The target was a PAS domain-containing protein from Alphaproteobacteria.

Target sequence: MSLKRSFRAELELSQSVIDSLPEAVAVFSPAGRLVVSNNAYAALWGSDPSTMLGEMFLSEASRDWQDQCTPSPVWDDLRDFATRRHDRAEWTVDLTLLDGRGLRCRVTPLAGGATLCAFSVQGAALPADDAAQAVRAH

Starting minibinder sequence: MSAEDLTEEQALKIYRFVAGFASKAEGEEAVEIAKVAVGFNAFLKEGDKESFWESYQKFYEKFPQ

This is the structural model for those sequences.
């Protein structure tokens, strides 16, 4: 079957999948500019980058995230990771939102130096060992 | 198969297959699906077949269906 579709339709299909994900996702370019986010991201952090004029950078976004969590050194680590160009290994950290909910943050390097941040909200704060539990549920 | 052999039609079929798991995905699976979606967008915008192919291979290896 021959595929006939416009470039715009293909872009909308790509975004629709990311919007289908139940977990918050944000992707930052190698320069640190936010280029992808989904509905769960806007629901979690209380702002929707798609409605903003101008650009949002990881340095600004991560300070907004940091302000909504209990204190952690992870935010400096995240900002440093985002500017790194090699030796990029995926990592995960468990944080606590100011309202007491647990937050699992996964930071994943992408090809070309982009950075993907995924956030999973836990109904109750859970220790870090529960990342293995989520994998075993498969 | 190598990324250079990947056609647009094959990429769309792969993408739709992966997309079928998105609404139920949690944790690492959600991350891997997000990576495939980003890779597909890069393929469409920039012709970057390698990033898309790699993201799919990793998803398939971790979550075979």
């Amino acid at each position: 079957m021959s595929l006939k579709r416009s470039f715009r339709a293909e872009l909308e299909l790509s975004q629709s999948v990311i919007d289908s994900l139940p977990e918050a996702v944000a992707v930052f370019s190698p320069a640190g500019r936010l280029v992808v986010s989904n509905n769960a991201y806007a629901a979690l952090w209380g702002s929707d980058p798609s409605t903003m004029l101008g650009e949002m950078f990881l340095s600004e976004a991560s300070r907004d995230w940091q302000d909504q969590c209990t204190p952690s050194p992870v935010w400096d680590d995240l900002r440093d990771f985002a500017t790194r160009r090699h030796d990029r290994a995926e990592w995960t950290v468990d944080l606590t939102l100011l309202d007491g909910r647990g937050l699992r943050c996964r930071v994943t390097p992408l090809a070309g130096g982009a950075t993907l941040c995924a956030f999973s909200v836990q109904g109750a704060a859970l220790p870090a060992d529960d990342a293995a539990q989520a994998v075993r549920a498969h | 198969m190598s990324a250079e052999d990947l056609t647009e039609e094959q990429a769309l079929k792969i993408y739709r297959f992966v997309a079928g798991f998105a609404s139920k995905a949690e944790g690492e699976e959600a991350v891997e699906i997000a990576k495939v979606a980003v890779g597909f967008n890069a393929f469409l915008k920039e012709g970057d077949k390698e990033s898309f192919w790699e993201s799919y291979q990793k998803f398939y290896e971790k979550f075979p269906q």

All structures and outcomes described here were computed predictions, and none was measured in an experiment.

## Variant 1: A19I

The mutation A19I, in the binder's first helix, came out behind the starting design, the initial reference, in the prediction. Alanine had rested against V17 on a target helix, but with isoleucine the binder could not be placed reliably. The bulkier side chain may have been hard to fit between the helices. The mutation was dropped.

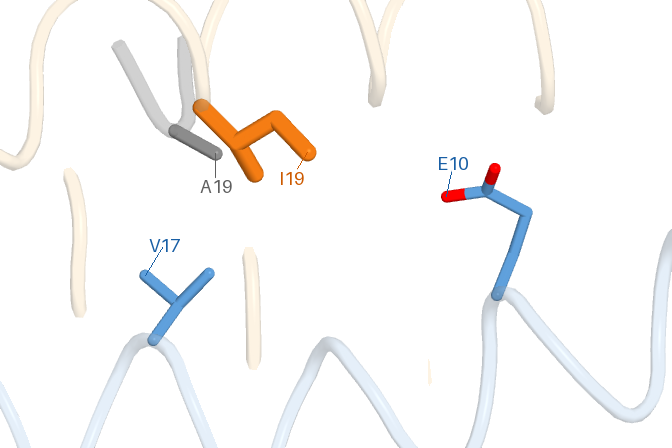
A19I is shown with the old side chain in gray, the new one in orange and target residues E10 and V17 in blue. The close-ups each come from a single predicted structure, whose polar contacts are dashed; some don't hold up in repeat predictions, and the text doesn't count them.

## Variant 2: E9Y and Y15G

Together, E9Y and Y15G in the first helix were predicted to be damaging. Binder E9 had only grazed target M1, whereas Y15 had lain against target L13, S14 and V17 and hydrogen-bonded to the backbone of the first two. The variant had no dependable docking position. Glycine offers no side chain for packing and tends to destabilize helices, making Y15G the likelier cause, though it was not tested alone. Neither mutation was kept.

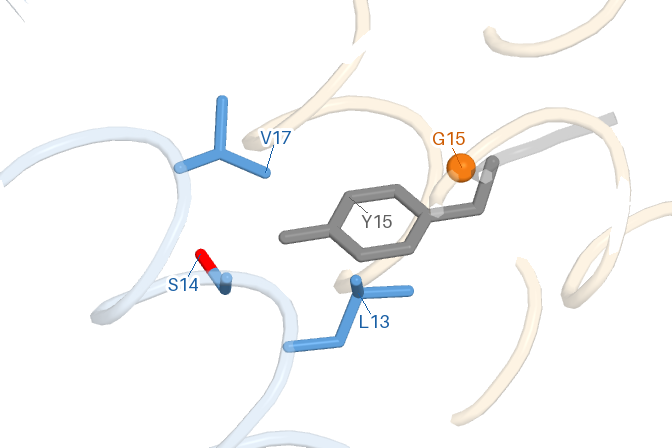
Y15G is shown with target residues L13, S14 and V17.

## Variant 3: K45L

K45L, in the second helix, came out about level with the reference in the prediction. The lysine had contacted target F7 and L11, presumably through its hydrocarbon stem. Leucine might suit those nonpolar partners, but the variant's placement was too uncertain to confirm this. The reference was unchanged.

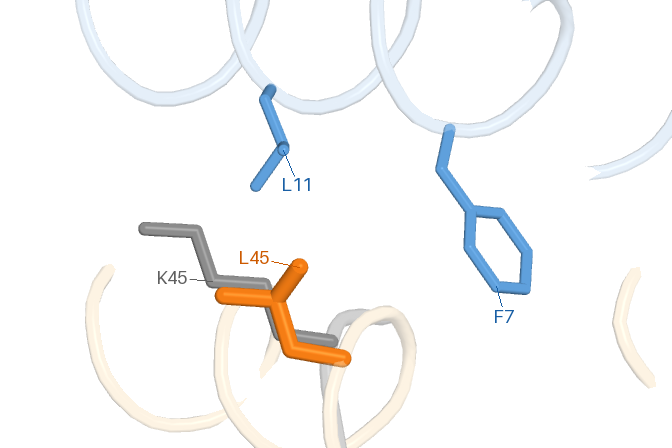
K45L is shown with target residues F7 and L11.

## Variant 4: L44M

The second-helix mutation L44M was predicted to be tolerated. Methionine, a more flexible nonpolar residue of similar size, leaned on target E10 as leucine had. Binder F40 and N41 gained packing against target L13 and S14, respectively, while binder K45 lost its contact with target L11. This rearrangement brought no net advantage, and leucine stayed.

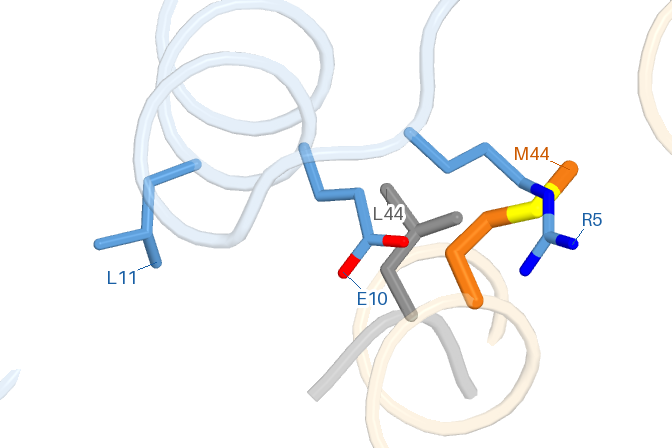
L44M is shown with target residues R5, E10 and L11.

## Variant 5: A30T

With A30T, near the start of the second helix, the design came out far ahead in the prediction. Alanine had simply rested against E23 in a target loop. Threonine hydrogen-bonded to E23 and packed against nearby target L21. Binder V31 and A34 also gained contacts with the target strand residues T108 and L116, respectively.

Threonine carries both a hydroxyl and a methyl group, which probably suited a site where a carboxylate lay beside a nonpolar side chain. Because it was the only mutation, A30T could be credited with the gain. This variant became the reference.

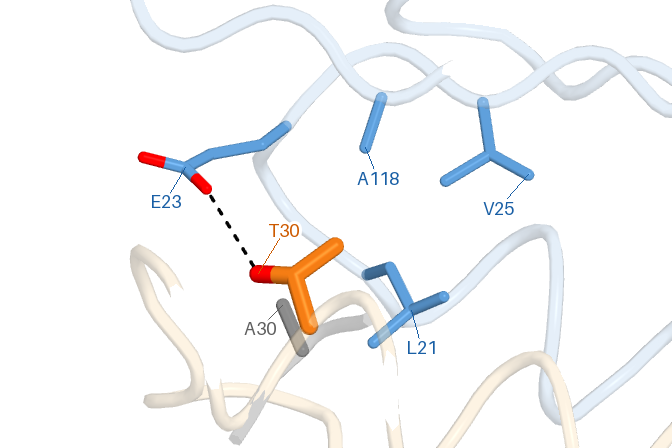
A30T is shown with target residues L21, E23, V25 and A118.

## Variant 6: E8P and E28G

The pair E8P and E28G was predicted to be severely damaging. Position 8, in the first helix, had no persistent target contact before or after, and position 28, in the second, only brushed target R106 in both designs. Binder K45 lost its contact with target F7, but others appeared, including binder V38 against target L110.

The contacts did not explain so large a setback. Proline lacks a backbone amide hydrogen and glycine is unusually flexible, so either could have weakened its helix. Both were discarded.

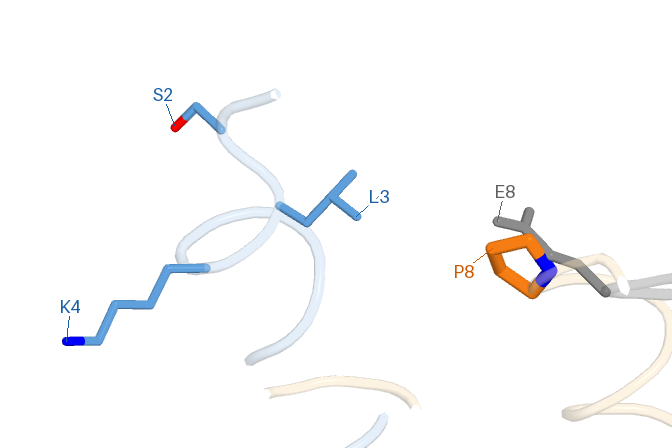
E8P is shown with target residues S2, L3 and K4.

## Variant 7: Y15L and S23P

Combining Y15L in the first helix with S23P in the following loop was predicted to be highly advantageous. Leucine kept the packing against target L13, S14 and V17 while giving up tyrosine's hydrogen bonds. Proline, like serine, only skimmed target S20 and P22. Binder A22 gained contact with target S20, and binder F40 with target E10 and S14, although binder K45 parted from target F7.

The smaller leucine may have let the helices settle against the target, and proline may have stiffened the loop, but their contributions could not be separated. Both were carried forward with A30T in the new reference.

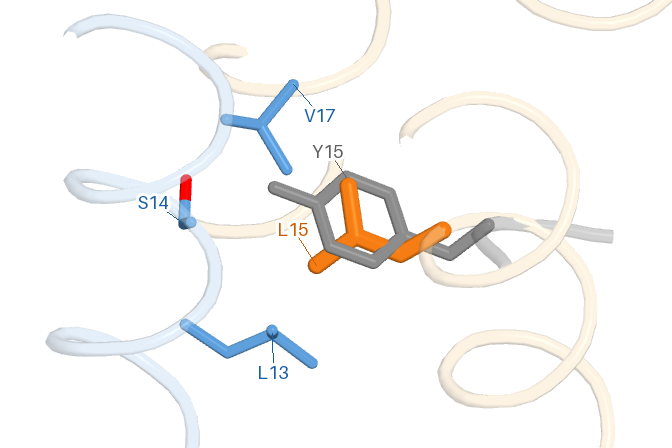
Y15L is shown with target residues L13, S14 and V17.

## Variant 8: M1P

M1P made no appreciable difference in the prediction. Neither residue maintained contact with the target, and at the binder's nonhelical amino terminus proline probably had little structure to disturb. The mutation was not adopted.

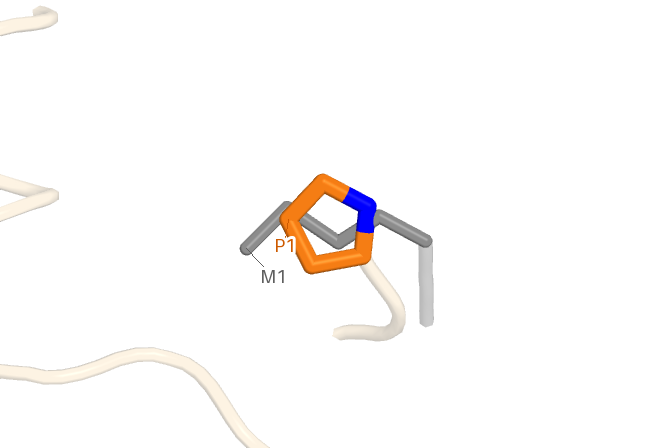
M1P is shown with no target residue close enough to be drawn.

## Variant 9: A25L

The loop mutation A25L came out behind the reference in the prediction. Alanine had lightly touched target L21, P22 and E23, whereas leucine found no lasting partner. Binder A22 lost its packing against target S20 and L21, as did binder L15 against target V17. New contacts, including a salt bridge from binder E28 to target R104, did not make up the difference. A larger side chain in this loop may have shifted the binder's seating, and alanine was retained.

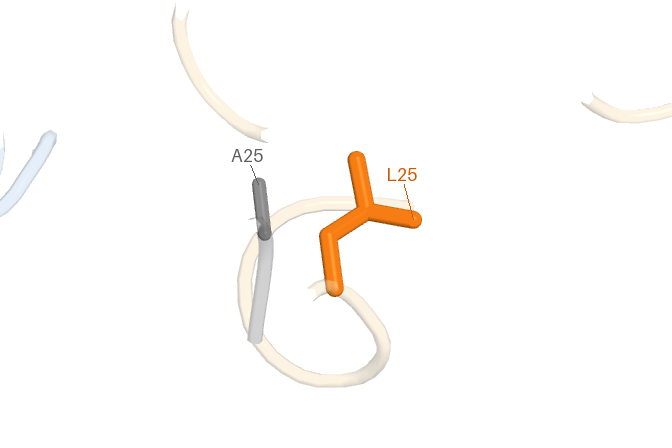
A25L is shown with the old binder laid onto the new pose and no target residue near enough to be drawn.

## Variant 10: L44M

Made again in the current reference, L44M was once more predicted to be tolerated. Here leucine contacted target F7 and E10. Methionine kept only F7, while binder L12 picked up a contact with target E10. Either nonpolar side chain appeared adequate at this position, and the reference stood.

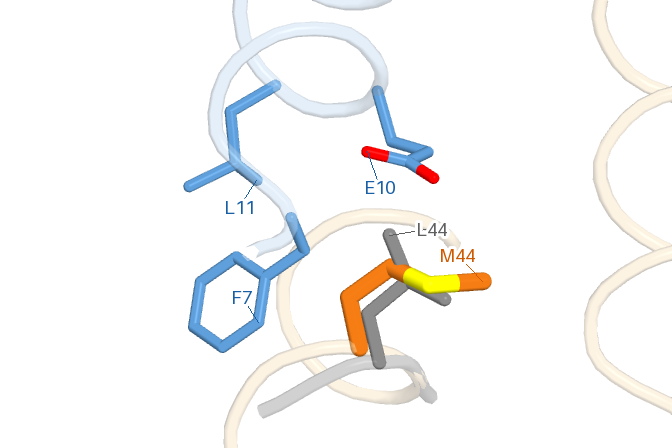
L44M is shown with target residues F7, E10 and L11.

## Variant 11: A25E

A25E left the design far behind in the prediction. Of alanine's light contacts with the target loop, glutamate retained only the one with P22. Binder A22 again lost target S20 and L21, and binder A34 lost target L116, although binder T30 gained packing against target E23.

Since leucine and glutamate disrupted the same A22 contacts, size was a plausible shared cause. A negative charge near target E23 may have added to the penalty. The mutation was rejected.

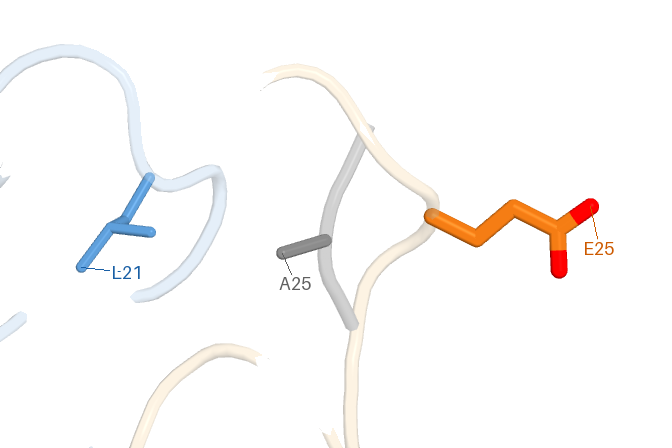
A25E is shown with target residue L21.

## Variant 12: E26R and G27Q

The adjacent loop mutations E26R and G27Q were predicted to be tolerated. Arginine lay against target P22 and E23, where glutamate had scarcely reached E23. Glutamine preserved glycine's backbone hydrogen bond to target E23 and added packing and a hydrogen bond with target R106, which also formed a salt bridge with binder E28.

These additions brought no overall gain, perhaps because polar contacts must repay the cost of displacing water and immobilizing long side chains. Neither mutation was carried forward.

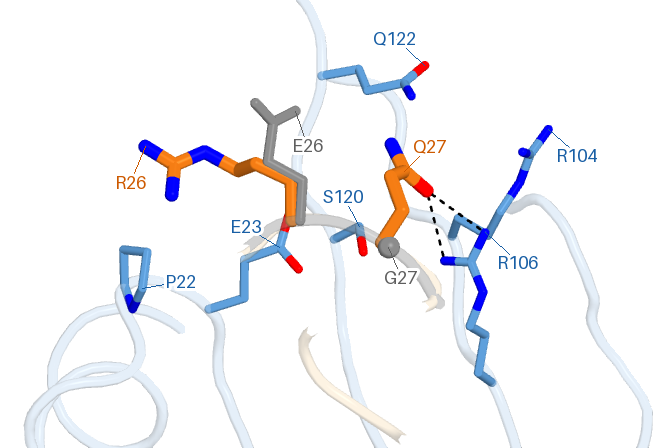
E26R and G27Q are shown with target residues including P22, E23, R104 and R106.

## Variant 13: A19T

In the prediction, A19T finished about even with the reference. Threonine turned what was now a glancing contact with target V17 into fuller packing. Binder A37 also reached V17, and binder L12 met target E10. Threonine and isoleucine both branch at the β-carbon, so the earlier setback with A19I may have reflected size more than branching, although the reference had changed in between. Alanine remained.

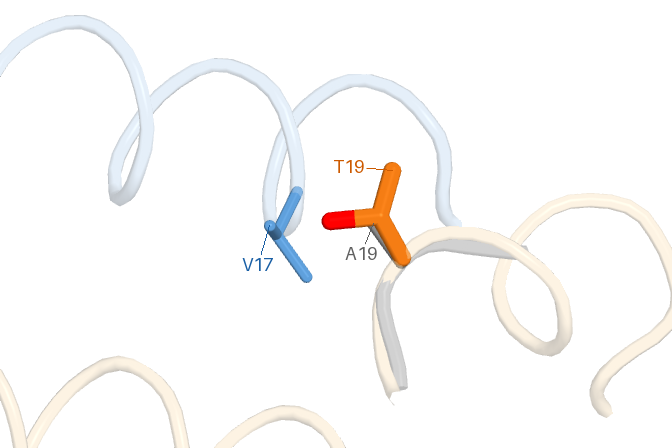
A19T is shown with target residue V17.

## Variant 14: E26R and N41A

Pairing E26R in the loop with N41A in the second helix was predicted to be neutral. Arginine again settled against target P22 and E23. Binder N41 had packed against target L11 and hydrogen-bonded to target S14, but alanine hardly reached either. Binder E8 and A37 gained packing against target F7 and V17, respectively. The asparagine's contacts may have been dispensable, or the gains may have masked their loss. The reference was retained.

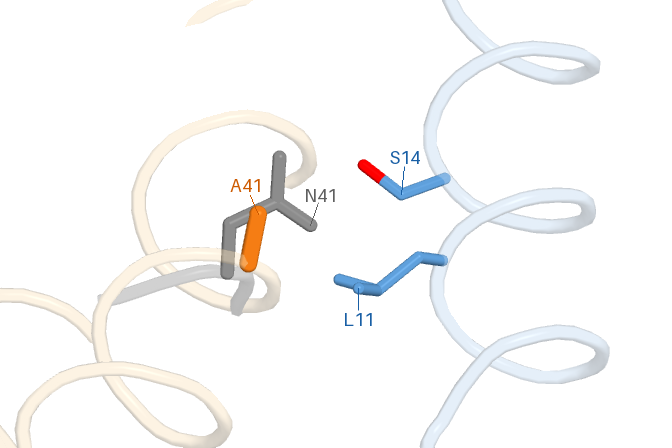
N41A is shown with target residues L11 and S14.

## Variant 15: E8L and P23Y

The variant carrying E8L and P23Y came out level in the prediction. Leucine gave up glutamate's salt bridge with target R5 and only brushed target R5, F7 and E10. Tyrosine, like proline, stayed at the fringe of target S20 and P22. Binder L12 and L44 gained contacts with target E10 and L11, respectively. Neither the salt bridge nor the loop proline appeared essential, though opposing effects could have cancelled. The mutations were not kept.

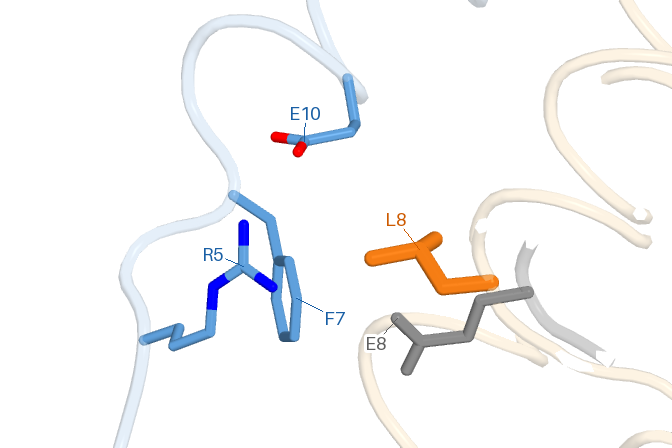
E8L is shown with target residues R5, F7 and E10.

## Variant 16: T30R and F40Q

T30R and F40Q, both in the second helix, were together predicted to be severely damaging. Binder T30 had engaged target L21 and E23, and binder F40 had lain against target E10 and S14. After the changes, no reliable binding arrangement emerged. Arginine may have been too long for the threonine site despite its complementary charge, and glutamine lacked phenylalanine's broad nonpolar face. Either or both could have been responsible, and neither was retained.

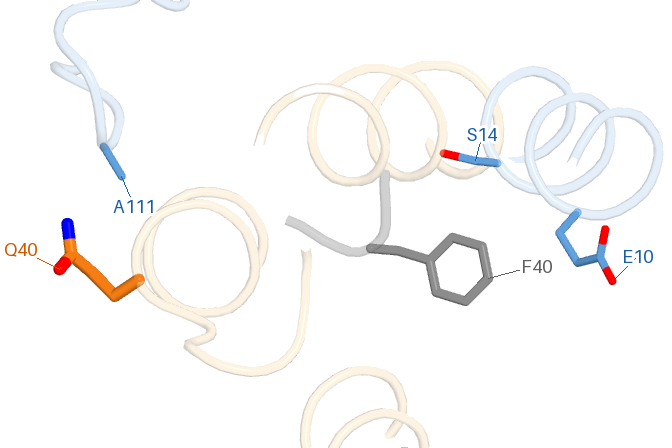
F40Q is shown with target residues E10, S14 and A111, with the variant laid onto the earlier design's pose.

## The final design and what the predictions favored

The best design was variant 7, which carried Y15L, S23P and A30T. It came out far ahead of the starting design in the prediction, and its interface was modelled with confidence.

Final sequence: MSAEDLTEEQALKILRFVAGFAPKAEGEETVEIAKVAVGFNAFLKEGDKESFWESYQKFYEKFPQ

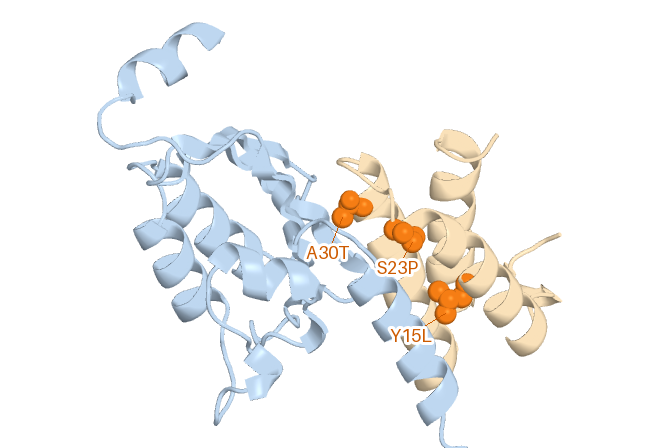
The final complex is shown with the target in pale blue, the binder in pale orange and the side chains changed by Y15L, S23P and A30T as orange spheres.

The predictions favored largely nonpolar packing along the target helix, supplied by binder L15, A37, F40 and L44, with N41 and K45 against target L11. Binder A22 and I33 covered target L21, while binder V31, A34 and K35 met the target's strands. Hydrogen bonds centered on target S14, reached by binder N41 and the A37 backbone, and target E23, reached by binder T30 and the G27 backbone.

The clearest preference on the binder was for threonine at position 30, a compact residue able both to pack and to hydrogen-bond. Leucine at 15 was favored in combination with proline at 23, although the proline appeared replaceable. Position 25 did best with alanine, position 19 accepted alanine or threonine, and position 44 accepted leucine or methionine. Extra polar contacts with target R106 offered no net benefit.

The predictions argued against larger side chains at 25 and isoleucine at 19. On the evidence of paired mutations, they also argued against introducing glycine or proline into the helices, and against replacing T30 and F40 together with long polar residues.